# Fitting a helical minibinder to a MerR family regulator

A surface that mixes rings and aliphatic side chains with charged groups poses a chemical problem: a binder must cover the nonpolar atoms without stranding the charges away from water or a partner. This site on a bacterial MerR family transcriptional regulator is such a surface, and its candidate partner is a 79-residue minibinder.

Target sequence: MNIKKFSIVTNISAHTLRYYEKIGLLKQIERNSSGHRYFTQKDVVWVEFIKRLKETGMPLKQILKYADLRAIGISTSGLRMQVLEEHALMLEEKIAEEQSHLQMLKTKIQHYSKIVT

Starting binder: NNNSEERKARIRELKKEIREVKQFIREKKREIRQAKRALKSASGFKRKELEDQLDDAQNMLAFAKEDLEDYQKELKRVQ

Co-folded model of the target and the binder:
């Protein structure tokens, strides 16, 4: 599919997708006989995975590290797992912080609940 | 005739790309301003997230500005 269709399917602007190719997040994108970018279903699956990592708050720099390891092949599977494990720990810390904020809010609500009764 | 029509089609395509990249630049500049404003009062994980967002937007802005320059040079050359 062309970059316009790929942009629609992935819901990422064409300019962002070109930037991703420039920095190496999208690797080995084929060109058709007219010289235009041609994207495959494998590219869709990869971009959807990138989107999920970004949704969890993984910095683009870390996603690039993962992408570089993936391009080397199956020999880096352990290193790729380590990247994801490090991010999972960071995400766990973030969740714990938000849970603490929620608990402070619940305490305040309980205070007002005693007044309103 | 064919060369003239190909040149006209190229000019139209370049003008479209210039409009789109200029809009993208405006959007990234707005994102940068908003992130910088929010960073003045941010701490912890929020600050880290904003710093990452700011860095990404700044790099995308720089990349888009290079594209704009290239499109504008090409347009001048074809005209």
């Amino acid at each position: 599919m062309n970059i316009k269709k790929f942009s629609i399917v992935t819901n990422i602007s064409a300019h962002t997708l070109r930037y991703y190719e420039k920095i190496g997040l999208l690797k080995q994108i084929e060109r058709n006989s007219s010289g235009h970018r041609y994207f495959t279903q494998k590219d869709v699956v990869w971009v959807e995975f990138i989107k999920r990592l970004k949704e969890t708050g993984m910095p683009l720099k870390q996603i690039l590290k993962y992408a570089d390891l993936r391009a080397i092949g199956i020999s880096t599977s352990g290193l790729r797992m380590q990247v994801l494990e490090e991010h999972a720990l960071m995400l766990e810390e973030k969740i714990a912080e938000e849970q603490s904020h929620l608990q402070m809010l619940k305490t305040k609500i309980q205070h007002y609940s005693k007044i309103v009764t | 005739n064919n060369n003239s029509e190909e040149r006209k089609a190229r000019i139209r395509e370049l003008k479209k790309e210039i409009r789109e990249v200029k809009q993208f630049i405006r959007e990234k500049k707005r994102e940068i301003r908003q992130a910088k404003r929010a960073l003045k009062s941010a701490s912890g994980f929020k600050r880290k997230e904003l710093e990452d967002q700011l860095d990404d937007a700044q790099n995308m802005l720089a990349f888009a500005k290079e594209d704009l320059e290239d499109y504008q040079k090409e347009l001048k050359r074809v005209q």

All structures and binding outcomes here are computed predictions; none has been measured.

On the binder's first helix, Val21 and Phe24 lie against target His15. On its second, Asn59, Met60 and Phe63 gather around target Tyr19, while Asp67 and Tyr71 engage target Arg18. Binder Asp52 and Asp56 meet target Pro59 and Leu60, and binder Phe45 and Glu49 reach the target helix bearing Lys94. Each mutant is compared with the baseline, the best design so far.

## The middle of the second helix

The first mutant combines Glu20→Asp, at a position grazing target His15, with Asp56→Thr, which faces target Leu60. Predicted affinity is essentially unchanged, so the baseline stays. Both contacts persist, and binder Asp52 gains a hydrogen bond to the backbone of target Leu60, without evident net benefit.

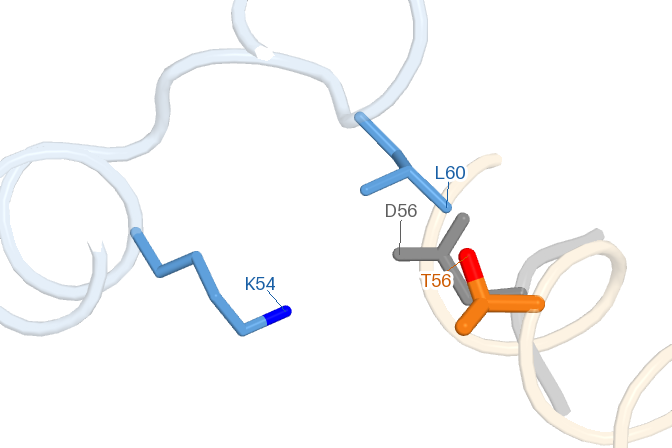
Asp56→Thr beside target Lys54 and Leu60, with the old side chain gray, the new one orange and target residues blue. Each close-up shows one of several predicted models, with close polar atoms joined by dashes; the text follows the consensus of the predictions, so the two can differ.

Asp52→Leu and Asp56→His replace the acids resting on target Pro59 and Leu60. The pair is computed to be strongly unfavorable. No reliable bound arrangement emerges; the larger side chains may fit poorly here, though their effects cannot be separated.

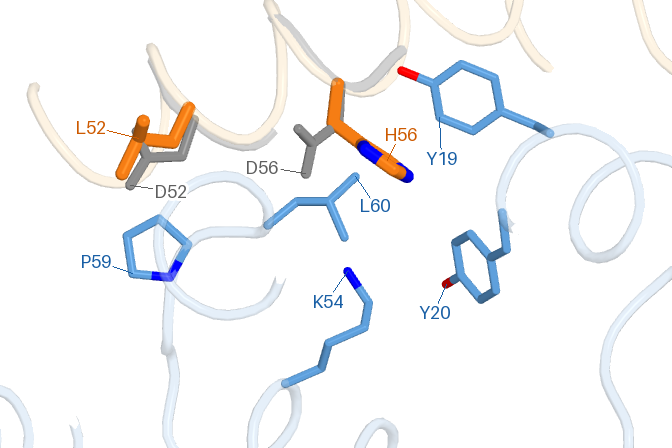
Asp52→Leu and Asp56→His, overlaid on the baseline pose near target Tyr19, Pro59 and Leu60.

The same two positions next receive Asp52→Asn and Asp56→Thr, alongside Lys73→Arg, which has no stable target partner. Predicted affinity decreases, and the binder's placement becomes uncertain. Since Thr56 is tolerated in the first mutant, suspicion falls on the loss of Asp52's charge.

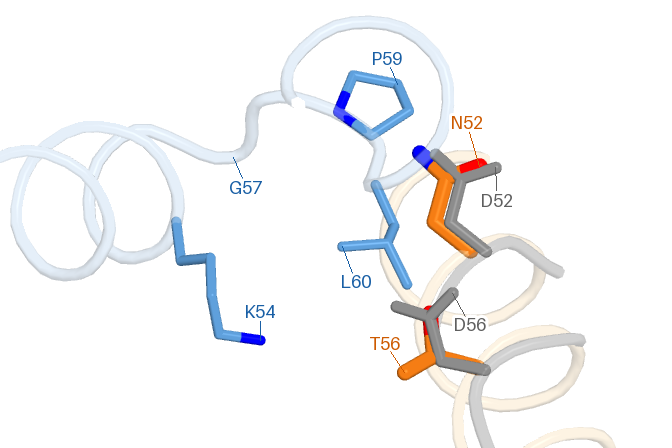
Asp52→Asn and Asp56→Thr near target Gly57, Pro59 and Leu60.

## The phenylalanines and their neighbors

Phe63→Lys alters a ring nestled among target Arg18, Tyr19 and Lys22. This lone swap is predicted to impair binding severely, leaving no dependable model of the complex. Lysine probably both sacrifices aromatic packing and brings a positive charge between two others.

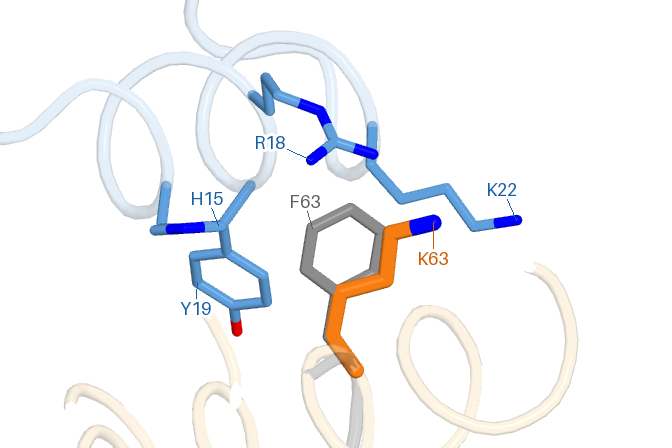
Phe63→Lys, overlaid on the baseline pose among target Arg18, Tyr19 and Lys22.

Phe63→Ile changes that same ring, together with Asp56→Trp opposite target Leu60. The result is computed to be unfavorable, with no trustworthy contacts to inspect. A branched hydrocarbon may substitute poorly for a flat ring, or tryptophan may crowd its site.

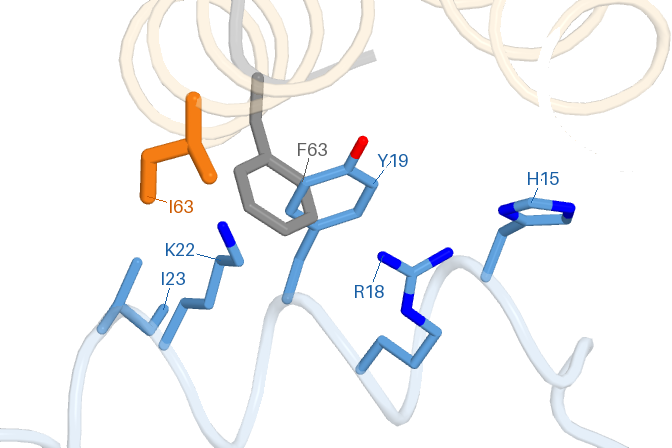
Phe63→Ile among target Arg18, Tyr19 and Lys22.

Binder Phe45 lies across target Met90, Glu93, Lys94 and Glu97. Phe45→Lys comes with Ala9→Glu and Ala62→Lys, both at positions lacking steady target contact. Predicted affinity decreases and the docking is unresolved. Loss of the ring is the likeliest cause, as even charged target residues offer it carbon stems to rest on.

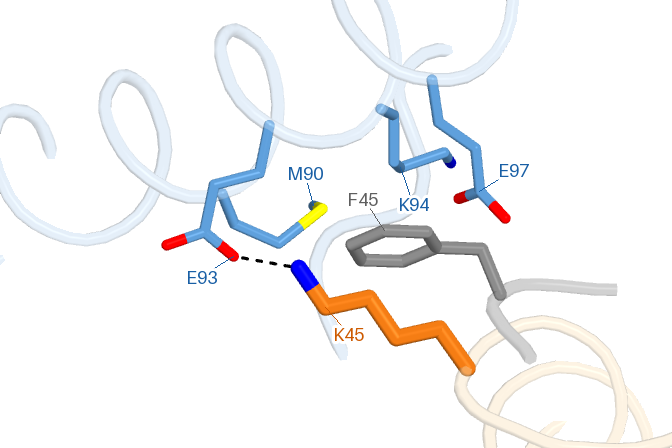
Phe45→Lys against target Met90, Glu93, Lys94 and Glu97.

Asp56→Glu, Phe63→Gln and Asp67→Tyr alter, respectively, the contact with target Leu60, the packing around target Tyr19 and a salt bridge to target Arg18. Together they are predicted to impair binding greatly. The model settles on no clear arrangement, which is consistent with a need for Phe63, although any of the swaps could contribute.

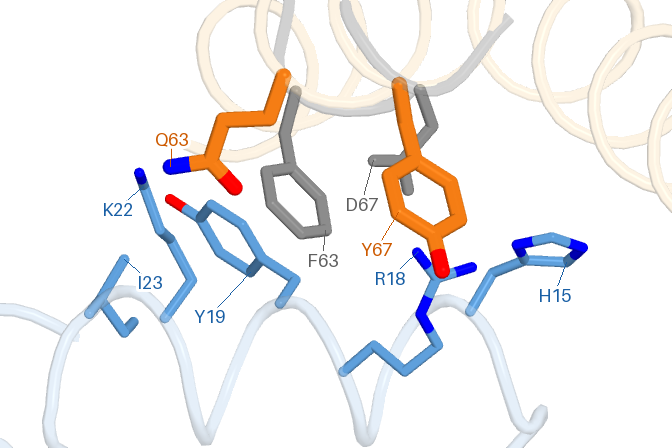
Phe63→Gln and Asp67→Tyr, overlaid on the baseline pose near target Arg18, Tyr19 and Lys22.

Binder Lys48 brushes target Met90, and binder Glu49 pairs with target Lys94. Lys48→Arg with Glu49→Asp is computed to be neutral and is not retained. Arg48 finds no lasting partner, while Asp49 keeps the salt bridge, suggesting that the flexible lysine accommodates a shorter acid.

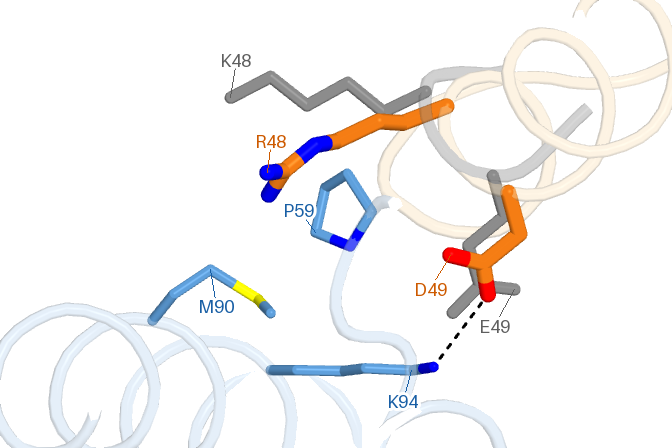
Lys48→Arg and Glu49→Asp near target Pro59, Met90 and Lys94.

Phe24→His, Glu49→Gln and Asp52→Tyr change the partners of target His15, Lys94 and Pro59, respectively. Predicted affinity decreases sharply, and the binder cannot be placed with confidence. A more polar ring, a neutralized acid and added bulk are all plausible causes.

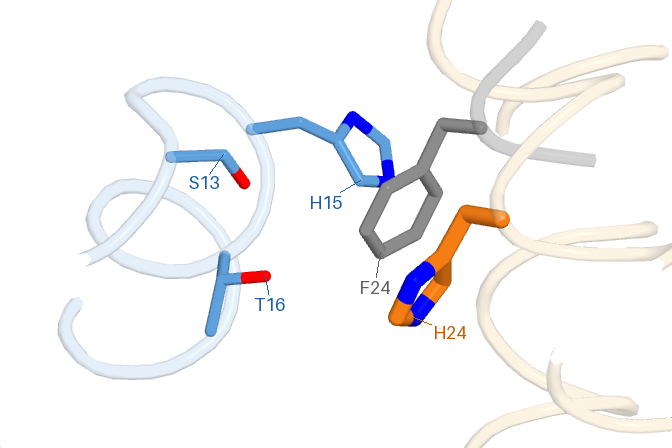
Phe24→His beside target Ser13, His15 and Thr16.

Phe45→Asn changes only the ring lying on the target's Met90 to Glu97 stretch. The swap is predicted to impair binding. Although no reliable pose results, the loss belongs to this position, where a small amide presumably cannot supply the ring's broad nonpolar surface.

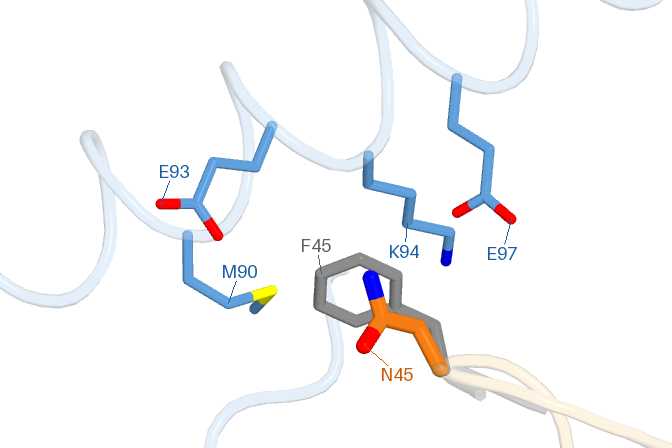
Phe45→Asn against target Met90, Glu93, Lys94 and Glu97.

## The aspartates of the second helix

Still on the starting design, Asp67→Gln replaces the acid paired with target Arg18. Predicted affinity increases, and this mutant becomes the baseline. Gln67 makes no steady target contact, so the contacts do not explain the gain. Glutamine generally suits a helix better than aspartate, which may outweigh an exposed salt bridge.

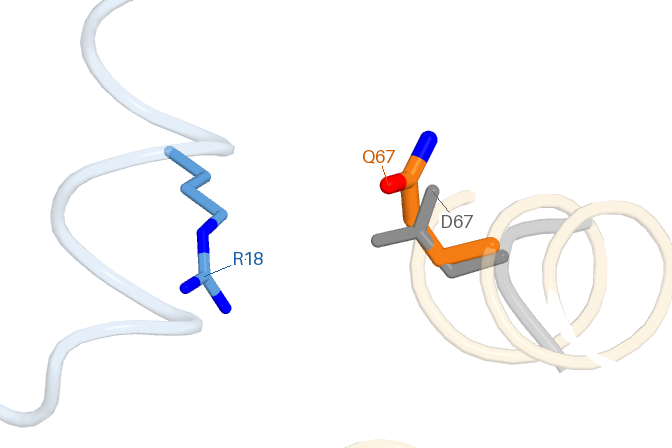
Asp67→Gln near target Arg18.

Asp55→Glu and Lys73→Arg affect two residues without consistent target partners. The combination is computed to be favorable, and both swaps are carried forward. Glu55 just reaches target Lys61, while Arg73 remains unengaged. Weak charge attraction or a steadier helix could be responsible, but neither swap is tested alone.

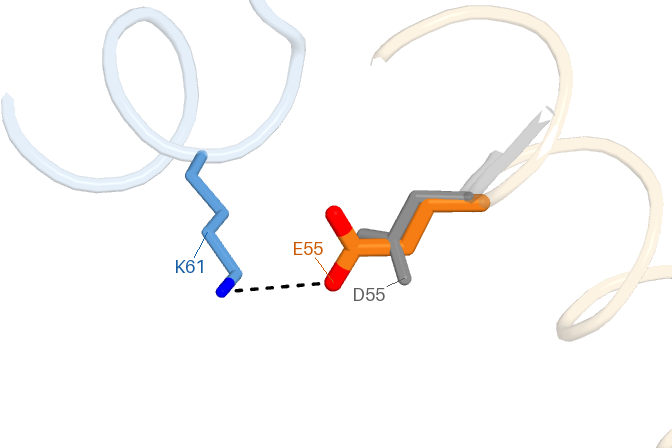
Asp55→Glu near target Lys61.

Asp56→Thr, against target Leu60, now appears with Lys48→Ala and Ala64→Gly, neither of which has a steady contact in this baseline. Predicted affinity increases greatly, and all three swaps join the baseline.

Thr56 still rests on target Leu60, and Ala48 and Gly64 remain unengaged. The additions lie elsewhere: binder Phe24 reaches target Thr16, binder Asp52 hydrogen-bonds to the backbone of target Leu60, and binder Tyr71 hydrogen-bonds to target His15. The helices may have settled differently on the site. Thr56 cannot take sole credit, particularly as the first mutant also contains it and shows no gain.

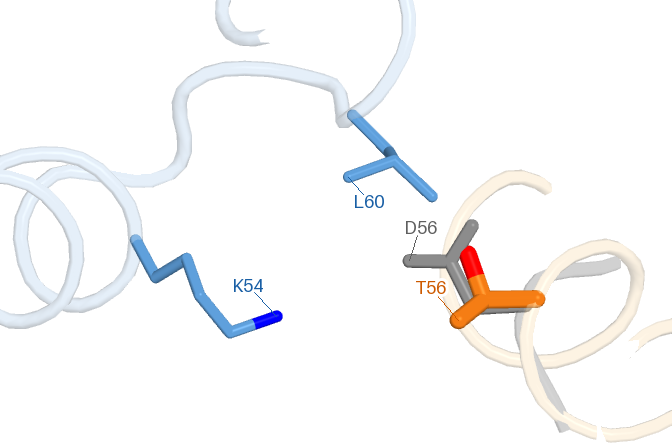
Asp56→Thr beside target Lys54 and Leu60.

## Around target His15, Arg18 and Tyr19

Phe24→Met replaces the ring that now covers target His15 and Thr16. It is computed to be highly unfavorable. Met24 keeps the His15 contact but not the Thr16 one, and binder Tyr71 loses its hydrogen bond to target His15. The rigid ring may position that histidine in a way a flexible chain cannot.

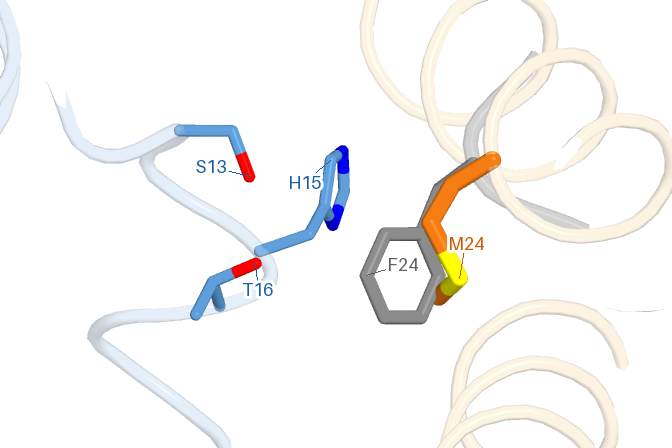
Phe24→Met beside target Ser13, His15 and Thr16.

Val21→Ala, facing target His15, is paired with Phe45→Tyr, on the target helix bearing Met90. This mutant is predicted to impair binding. Ala21 still touches the histidine. Tyr45 keeps target Lys94 and Glu97 and hydrogen-bonds to target Glu98, which also gains a salt bridge from binder Lys46. However, the ring leaves target Met90 and Glu93, binder Asn59 leaves target Tyr19, and binder Tyr71 loses its bond to target His15. The new polar contacts apparently fail to repay these losses.

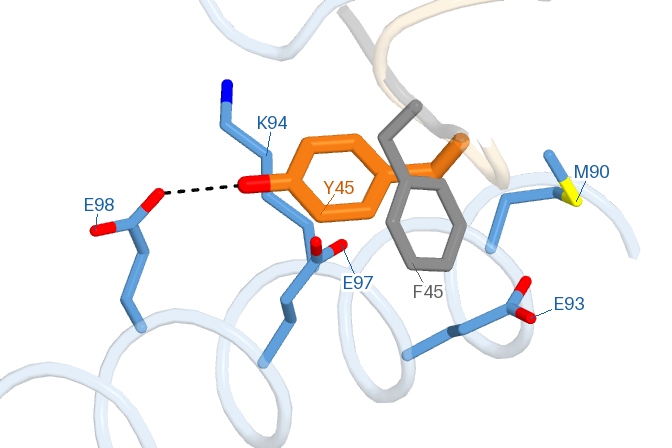
Phe45→Tyr near target Met90, Lys94, Glu97 and Glu98.

In this baseline, binder Glu17 forms a salt bridge with target Arg18. When Glu17→Lys accompanies Val21→Ala, beside target His15, predicted affinity decreases steeply. Ala21 stays on the histidine and Lys17 only skims it, while binder Tyr71 loses its hydrogen bonds to both target residues. Charge reversal and thinner packing may together loosen this corner.

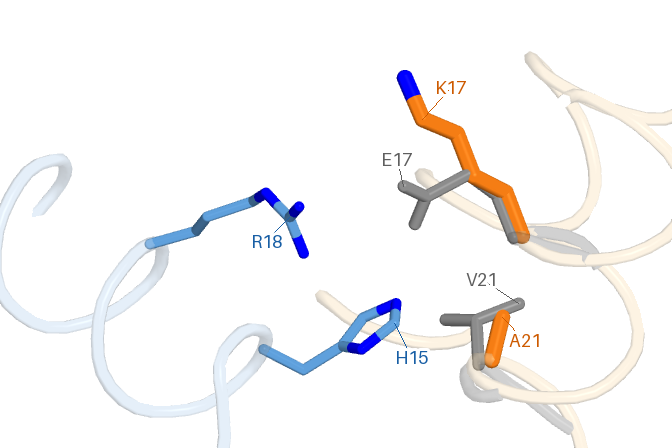
Glu17→Lys and Val21→Ala near target His15 and Arg18.

Val21→Asn changes a neighbor of target His15, while Asn59→Ile and Phe63→Glu change neighbors of target Tyr19. The set is computed to be very unfavorable, and no convincing complex forms. Blame cannot be apportioned, but an acid at position 63 does not rescue the mutant despite the target's nearby positive charges.

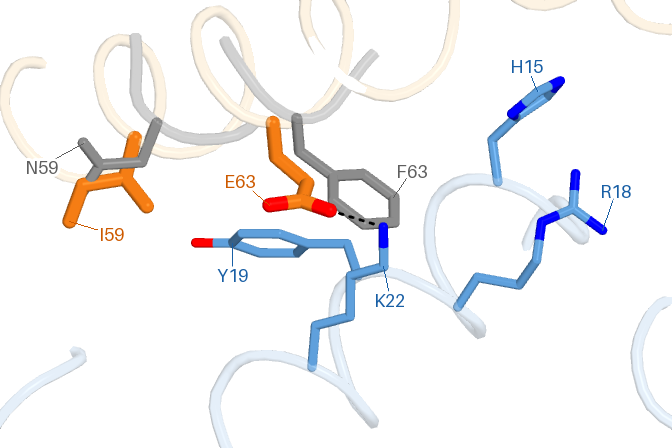
Asn59→Ile and Phe63→Glu near target Arg18, Tyr19 and Lys22.

Glu17→Lys is next made alone, replacing the acidic partner of target Arg18. Predicted affinity decreases. Lys17 sits close to the arginine, where repulsion is likely. The larger loss when Val21→Ala is included suggests that valine's extra bulk also matters.

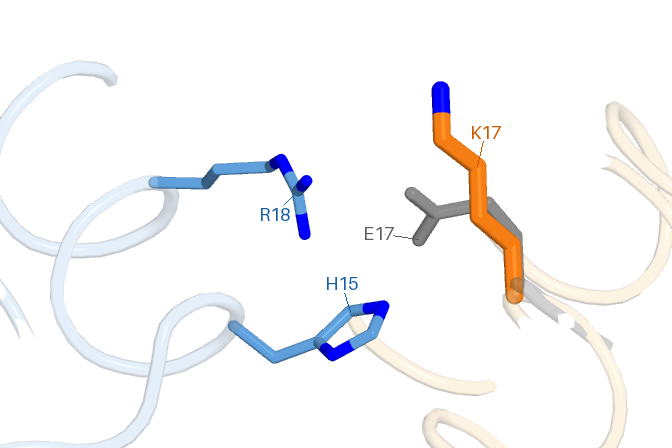
Glu17→Lys near target His15 and Arg18.

Asn59→Met and Met60→Arg replace residues that both lean on target Tyr19. They are predicted to impair binding markedly, leaving the bound geometry undetermined. Arginine may put a charge where methionine provides nonpolar packing, though Met59 could share the blame.

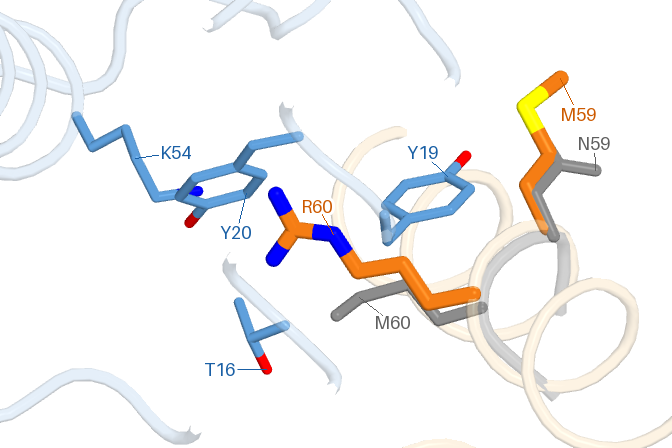
Asn59→Met and Met60→Arg, overlaid on the baseline pose near target Thr16, Tyr19, Tyr20 and Lys54.

## The whole interface

The best design carries Lys48→Ala, Asp55→Glu, Asp56→Thr, Ala64→Gly, Asp67→Gln and Lys73→Arg. Its interface is modelled with confidence, and its predicted binding is far better than that of the starting design.

Final binder: NNNSEERKARIRELKKEIREVKQFIREKKREIRQAKRALKSASGFKRAELEDQLETAQNMLAFGKEQLEDYQRELKRVQ

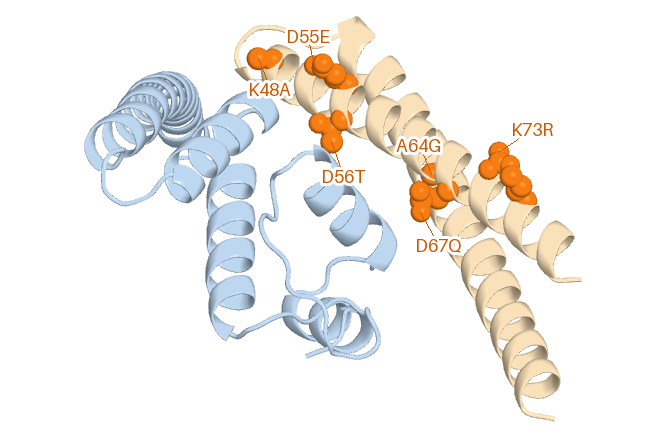
The final complex, with the target pale blue, the binder pale orange and side chains that differ from the start shown as orange spheres.

The predictions favor phenylalanine at binder positions 24, 45 and 63, lying respectively on target His15 and Thr16, on the target's Met90 to Glu97 stretch, and among target Arg18, Tyr19 and Lys22. Single swaps support each ring, as well as an acid at position 17 facing target Arg18.

Less direct evidence favors keeping binder Val21, Asn59 and Met60 for packing, an acid at 49 for target Lys94, and compact Asp52 and Thr56 beside target Pro59 and Leu60. Binder Tyr71 supplies hydrogen bonds to target His15 and Arg18, although it is never varied.

The models discourage trading the rings for flexible or polar side chains, placing positive charge beside target Arg18 and, more tentatively, adding bulk at 52 or 56. They do not reward every salt bridge: at binder position 67, they prefer an unpaired glutamine to a paired aspartate.